# A minibinder against a Terriglobia SnoaL-like domain-containing protein

A histidine on a β-strand, touched by three side chains of the starting binder, marked this site on a SnoaL-like domain-containing protein from Terriglobia. Around it lay strands mixing hydrophobic and polar residues, bordered by loops carrying aspartates.

Target sequence: MLRWLLVLLCAPLLFAQGDEVRKLLMDSQEAWNRADLVAFSSYYDDSPDTTFIGREVTHGGPKEVLARYRRGYPTPEKMGTLTFSEIEVRPLGDGYALAHGKFALKRTAAGGSDSTGRFTLVLRRTPQGWRIIHDHSS

Starting binder, 77 residues: MRPGESEEEREERERRERSERYVEGDEEIVRAYLRDPSEESLRRAAAEMARFMSPEELREFLRALRRLLRIIRRDRQ

Backbone model:
Amino acid sequence: MLRWLLVLLCAPLLFAQGDEVRKLLMDSQEAWNRADLVAFSSYYDDSPDTTFIGREVTHGGPKEVLARYRRGYPTPEKMGTLTFSEIEVRPLGDGYALAHGKFALKRTAAGGSDSTGRFTLVLRRTPQGWRIIHDHSS
Amino acid sequence: MRPGESEEEREERERRERSERYVEGDEEIVRAYLRDPSEESLRRAAAEMARFMSPEELREFLRALRRLLRIIRRDRQ
């Protein structure tokens, strides 16, 4: 009897974590689309072991990620408009989650034209919210 | 090789094309490693991803998995 009550209580928590991670992704998309790279980069966890693998590999947190994005996206034309889609979130337990999906940048030819790819993230729940500890984007 | 493309440019383009072709296997490999974090699991992850990555890209991916595990283990202490 008590075991069934624990199962019922756990299910709402798993849905809430999925919604929180989706909200983080949507908030980061919004930050990009208002050209706020400081806010965008703040969603990465401030640990020397946090790793972002894309065209280059970045180790560290918000400062390192911000420097990387400022180098790669120095103008609004290069930044374009970001859309995340096909987002799937899998809670891993113990305050960790895995998320994967697609990203798309809409850009003019002057900005380097449209770009798309996929991402796989691992996130950790912190007192400030969810933070990215692993990012592998193509 | 495309007209006007150097050898270094060709290798970079081909690497990117391979990276863009791999599919949802990446997230399953990460999940499998975190569920059973061992050297055998890393060898399995390497074998799965080797067809999608250059040797250097693969090395960086495996280092990233080890760093990820280091964060998680630190939190458990």

That histidine, target H136, met binder Y22 and D26 from helix 1 and F61 from helix 3. Every structure and effect on binding described here was computed rather than measured. Each design was made by mutating the running best, initially the starting binder.

## 1. E27→L

E27→L was a predicted regression from the running best. In helix 1, the glutamate had rested against target L98 and H100, whereas leucine touched target L92 instead. Binder Y22 lost its hydrogen bond to target H136, and binder R67 gained one to target H59. The new hydrophobic contact apparently did not repay the losses.

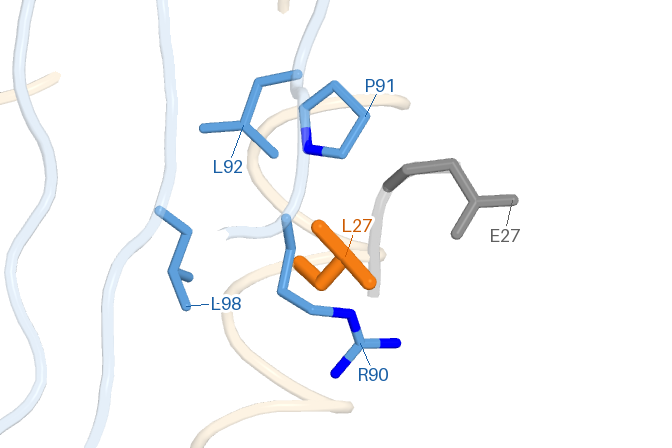
E27→L near target R90, P91, L92 and L98, with the old binder overlaid on the new pose (old side chain gray, new orange, target residues blue). Only one of the repeated predictions is pictured each time, with dashes for its possible hydrogen bonds; the text goes by what most predictions agree on, which may be fewer bonds.

## 2. E20→R and I71→A

The binder with E20→R and I71→A was predicted to underperform the running best. Position 20 in helix 1 made no lasting target contact with either side chain. In helix 3, I71 had packed against target D49 and I133, while alanine only grazed target D49 and Y96. Lost packing was a plausible cause, although neither mutation was tested alone.

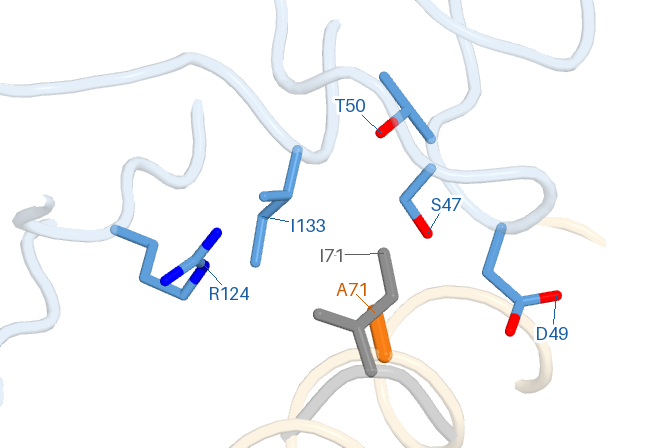
I71→A beside target S47, D49, T50, R124 and I133.

## 3. D26→Y

D26→Y rendered the binder more potent in the prediction, and this design became the running best. The helix 1 aspartate had hydrogen-bonded to target T120 and H136. Tyrosine lay against target T120, H134 and H136 and hydrogen-bonded to both histidines, suggesting that a ring with a polar tip suited this patch.

The pose also shifted. Binder R16 and S19 reached target R118, despite the like charges of the arginines. Binder E27 and V30 left target L98, and binder Y22 lost its hydrogen bond to target H136. The benefit may have come partly from this rearrangement.

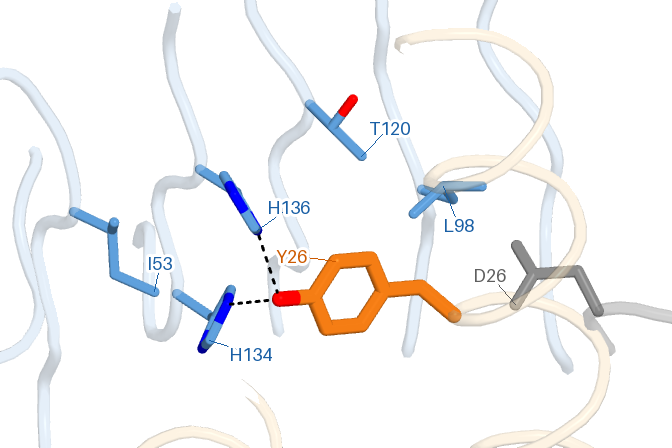
D26→Y near target T120, H134 and H136, with the old binder overlaid on the new pose.

## 4. E27→K

For E27→K, computed binding was lower. In the shifted pose, binder E27 formed a salt bridge with target R90 and leaned on target L92. Lysine gave up both and placed a positive charge near the arginine, probably turning attraction into repulsion.

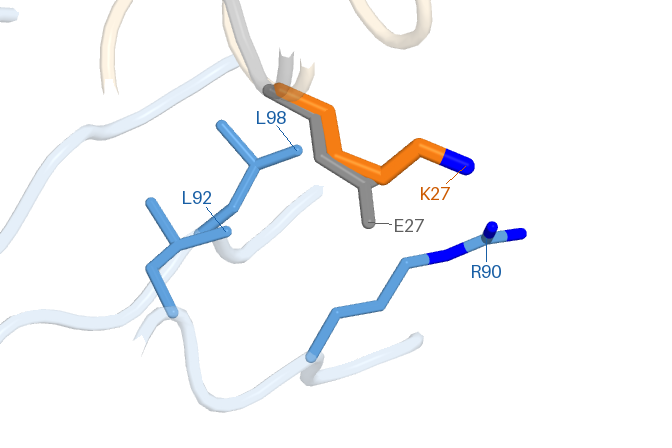
E27→K beside target R90, L92 and L98.

## 5. E60→D

E60→D left predicted affinity about as it was. The helix 3 glutamate had no consistent partner, while the shorter aspartate touched target V57, and binder A64 met target T51. These additions brought no evident benefit, and E60 stayed.

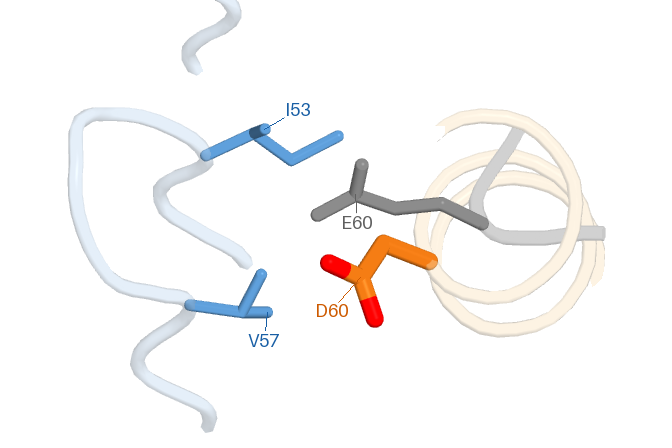
E60→D beside target I53 and V57.

## 6. R76→K

R76→K seemed binding-neutral in the model. Near the end of helix 3, either positive side chain formed a salt bridge with target loop residue D94, which probably made them interchangeable. The running best was unchanged.

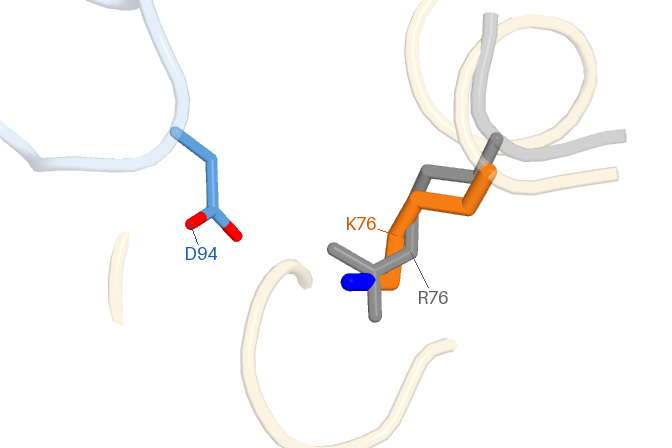
R76→K beside target D94.

## 7. R15→H and L34→I

R15→H with L34→I, both in helix 1, brought no appreciable predicted change from the running best. Histidine kept the arginine's contact with target G117, added target R118 and hydrogen-bonded to target S138. Isoleucine preserved the leucine's packing against target L92 and Y96 and also reached target D94. Extra contacts did not translate into a better design, and neither mutation was kept.

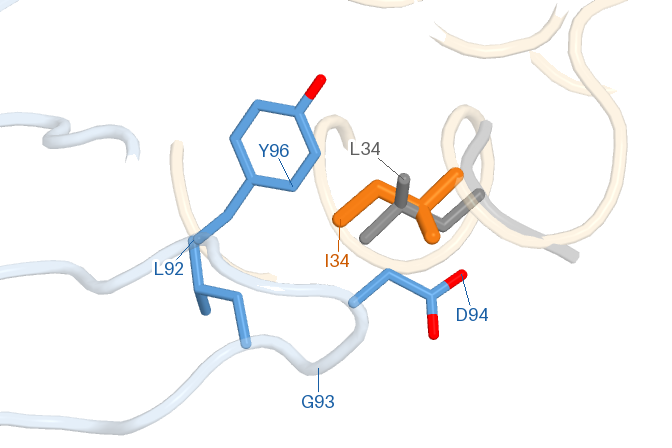
L34→I beside target L92, G93, D94 and Y96.

## 8. E60→Q

The binder with E60→Q roughly matched the running best in predicted binding and was not carried forward. Like aspartate earlier, glutamine touched target V57 where glutamate had no settled contact. Neither shortening this side chain nor removing its charge seemed to matter much.

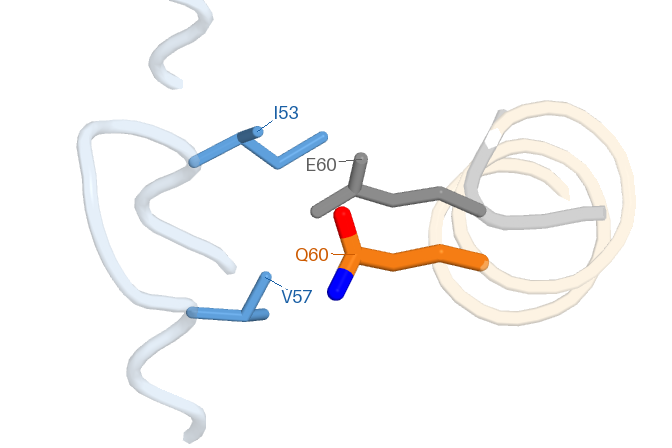
E60→Q beside target I53 and V57.

## 9. R18→H and R74→K

R18→H with R74→K left the binder about equally potent in the model, and neither was retained. In helix 1, histidine brushed target S138 where arginine had no regular partner. In helix 3, R74 had made a hydrogen bond to target S47 and a salt bridge to target D49, whereas lysine scarcely reached D49. Those bonds may have been dispensable, unless the two mutations offset each other.

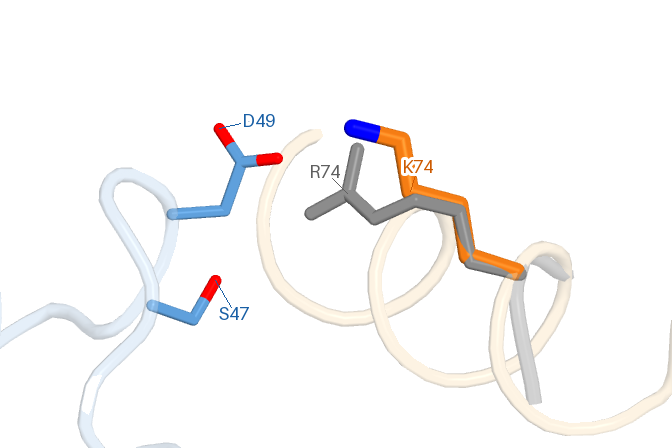
R74→K beside target S47 and D49.

## 10. S19→A and Y26→R

For S19→A with Y26→R, predicted binding was lower. Alanine lost the serine's contact with target R118. Arginine hydrogen-bonded to target T120, S138 and the H136 backbone and still lay against H136, but it lost the tyrosine's hold on target H134. A flexible cation may have fitted the histidines less well than a ring, though the paired helix 1 mutations left the cause unresolved.

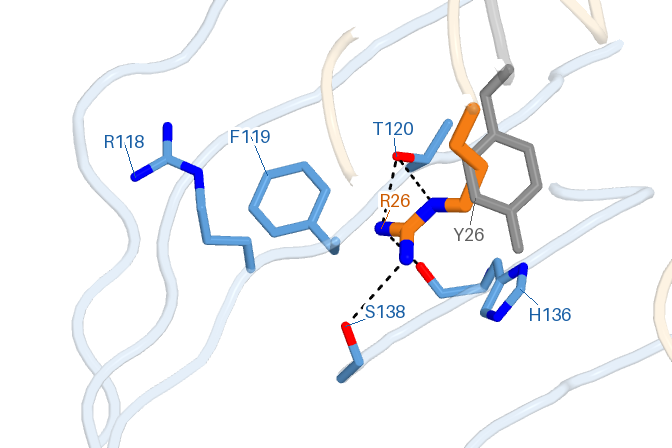
Y26→R near target T120, H136 and S138, with the old binder overlaid on the new pose.

## 11. I71→Y and D75→M

I71→Y with D75→M left expected affinity essentially unchanged. Tyrosine kept the isoleucine's partners, spread onto target D45, S47, Y96 and R124, and hydrogen-bonded to D45 and R124. One helical turn along, methionine still touched target R124 but lost the aspartate's salt bridge to it and hydrogen bond to target Y96. Gains and losses may have cancelled, and the pair was not kept.

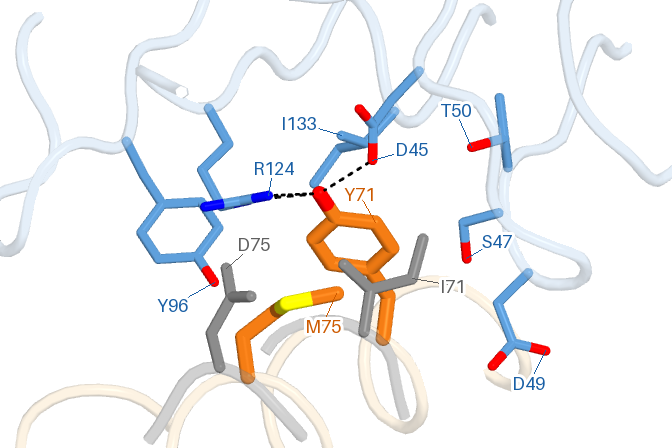
I71→Y and D75→M among target D45, S47, D49, Y96, R124 and I133.

## 12. V30→L

V30→L seemed to hurt modelled binding. The helix 1 valine had touched target L92, and leucine reached target V122 as well, while binder Y26 lost its hydrogen bond to target H136. The larger side chain may have disturbed the local fit, but the contacts did not establish a cause.

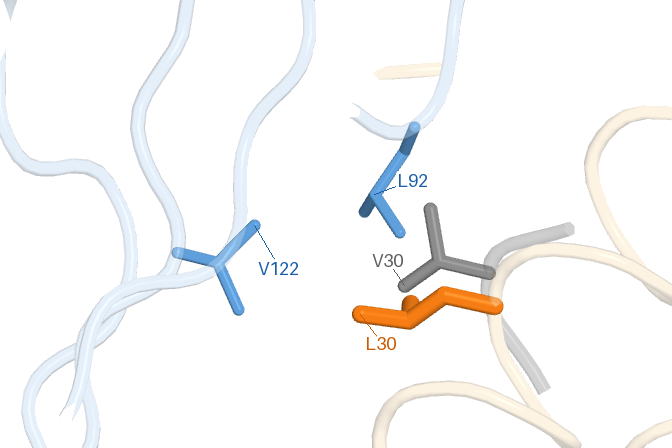
V30→L beside target L92 and V122.

## 13. I71→L and I72→L

I71→L with I72→L was a large predicted regression from the running best. Binder position 71 still met target D49 and I133, and position 72 still met target Y96, so the contacts did not explain the drop. Isoleucine branches closer to the backbone than leucine, and that shape may have mattered at either helix 3 position.

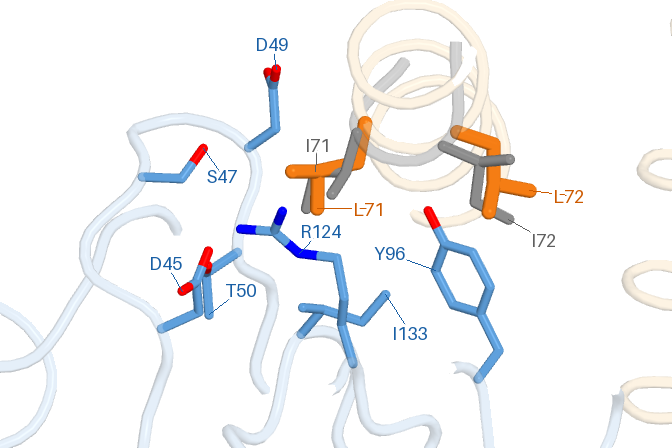
I71→L and I72→L among target D49, Y96, R124 and I133.

## 14. E27→T

The binder with E27→T was predicted to underperform the running best. Threonine stayed against target L92 but replaced the salt bridge to target R90 with a hydrogen bond. A new salt bridge between binder R16 and target E86 evidently did not compensate. With leucine and lysine also faring worse, position 27 appeared to favor glutamate's charge and reach.

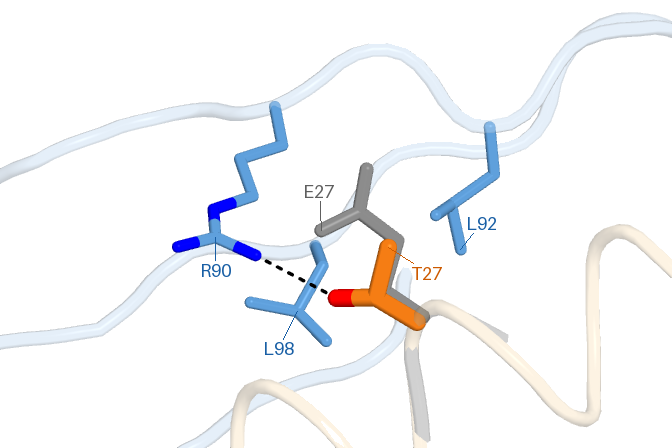
E27→T beside target R90, L92 and L98.

## 15. L65→M and R76→Q

L65→M with R76→Q made the binder more potent in the prediction, and both helix 3 mutations entered the running best. L65 had no stable target contact, whereas the longer, flexible methionine reached target H134. Glutamine gave up the arginine's salt bridge to target D94.

Binder V30 and E60 gained contacts with target V122 and V57, respectively. Hydrogen bonds from binder Y26 to target H136 and from binder R31 to the target P91 backbone disappeared, and binder L68 left target H134. Methionine's packing was a plausible contributor, but neither mutation was isolated.

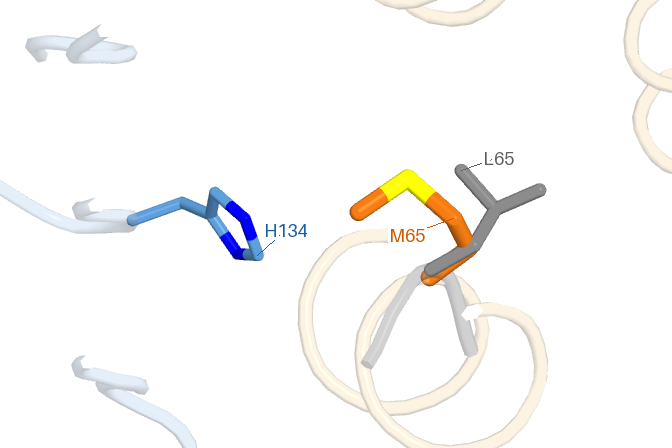
L65→M beside target H134.

## 16. L68→M

For L68→M, computed binding held steady. In helix 3, methionine kept the leucine's contact with target V122 and exchanged target I133 for H134. This looked like an even trade between similarly sized hydrophobic side chains, and L68 stayed.

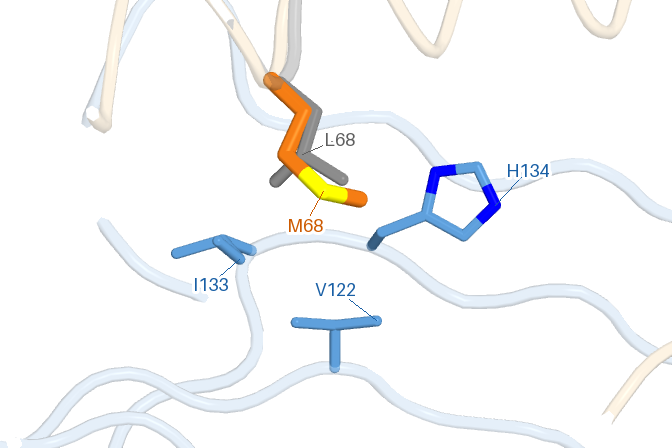
L68→M beside target V122, I133 and H134.

## The resulting binder

Design 15 was the overall best, carrying D26→Y, L65→M and R76→Q. It was predicted to bind far better than the starting binder, and its interface was modelled with confidence.

Final sequence: MRPGESEEEREERERRERSERYVEGYEEIVRAYLRDPSEESLRRAAAEMARFMSPEELREFLRAMRRLLRIIRRDQQ

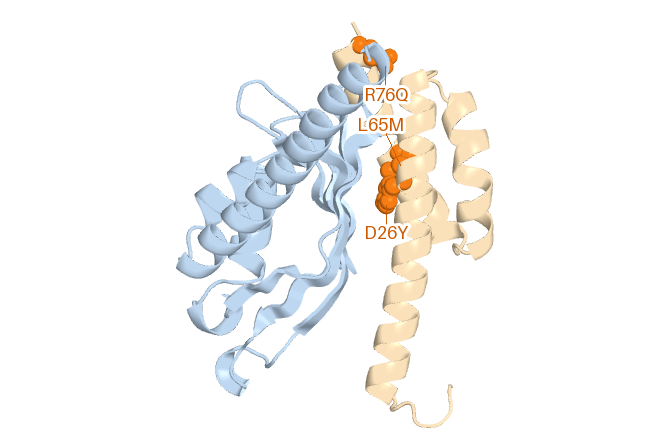
The whole final complex, with the target pale blue, the binder pale orange and the side chains that differ from the start as orange spheres.

## What this target wanted from a binder

On binder helix 1, the predictions favored tyrosine at 26 against target T120, H134 and H136, glutamate at 27 opposite target R90, and a compact valine at 30 beside target L92 and V122.

On helix 3, they favored hydrophobic packing: methionine at 65 against target H134 (tested only with glutamine at 76), leucine or methionine at 68 against target V122, and isoleucines at 71 and 72 against target I133 and Y96. Binder R67, R70 and R74 paired with target D49, and binder D75 with target R124, although none of these salt bridges was shown to be essential. Binder positions 60 and 76 tolerated conservative changes.

The predictions argued against leucine, lysine or threonine at binder position 27 and leucine at 30. Designs containing arginine at 26 or alanine at 71 also fared worse, each alongside a second mutation. The change most strongly disfavored was leucine at both 71 and 72, even though their target partners stayed the same.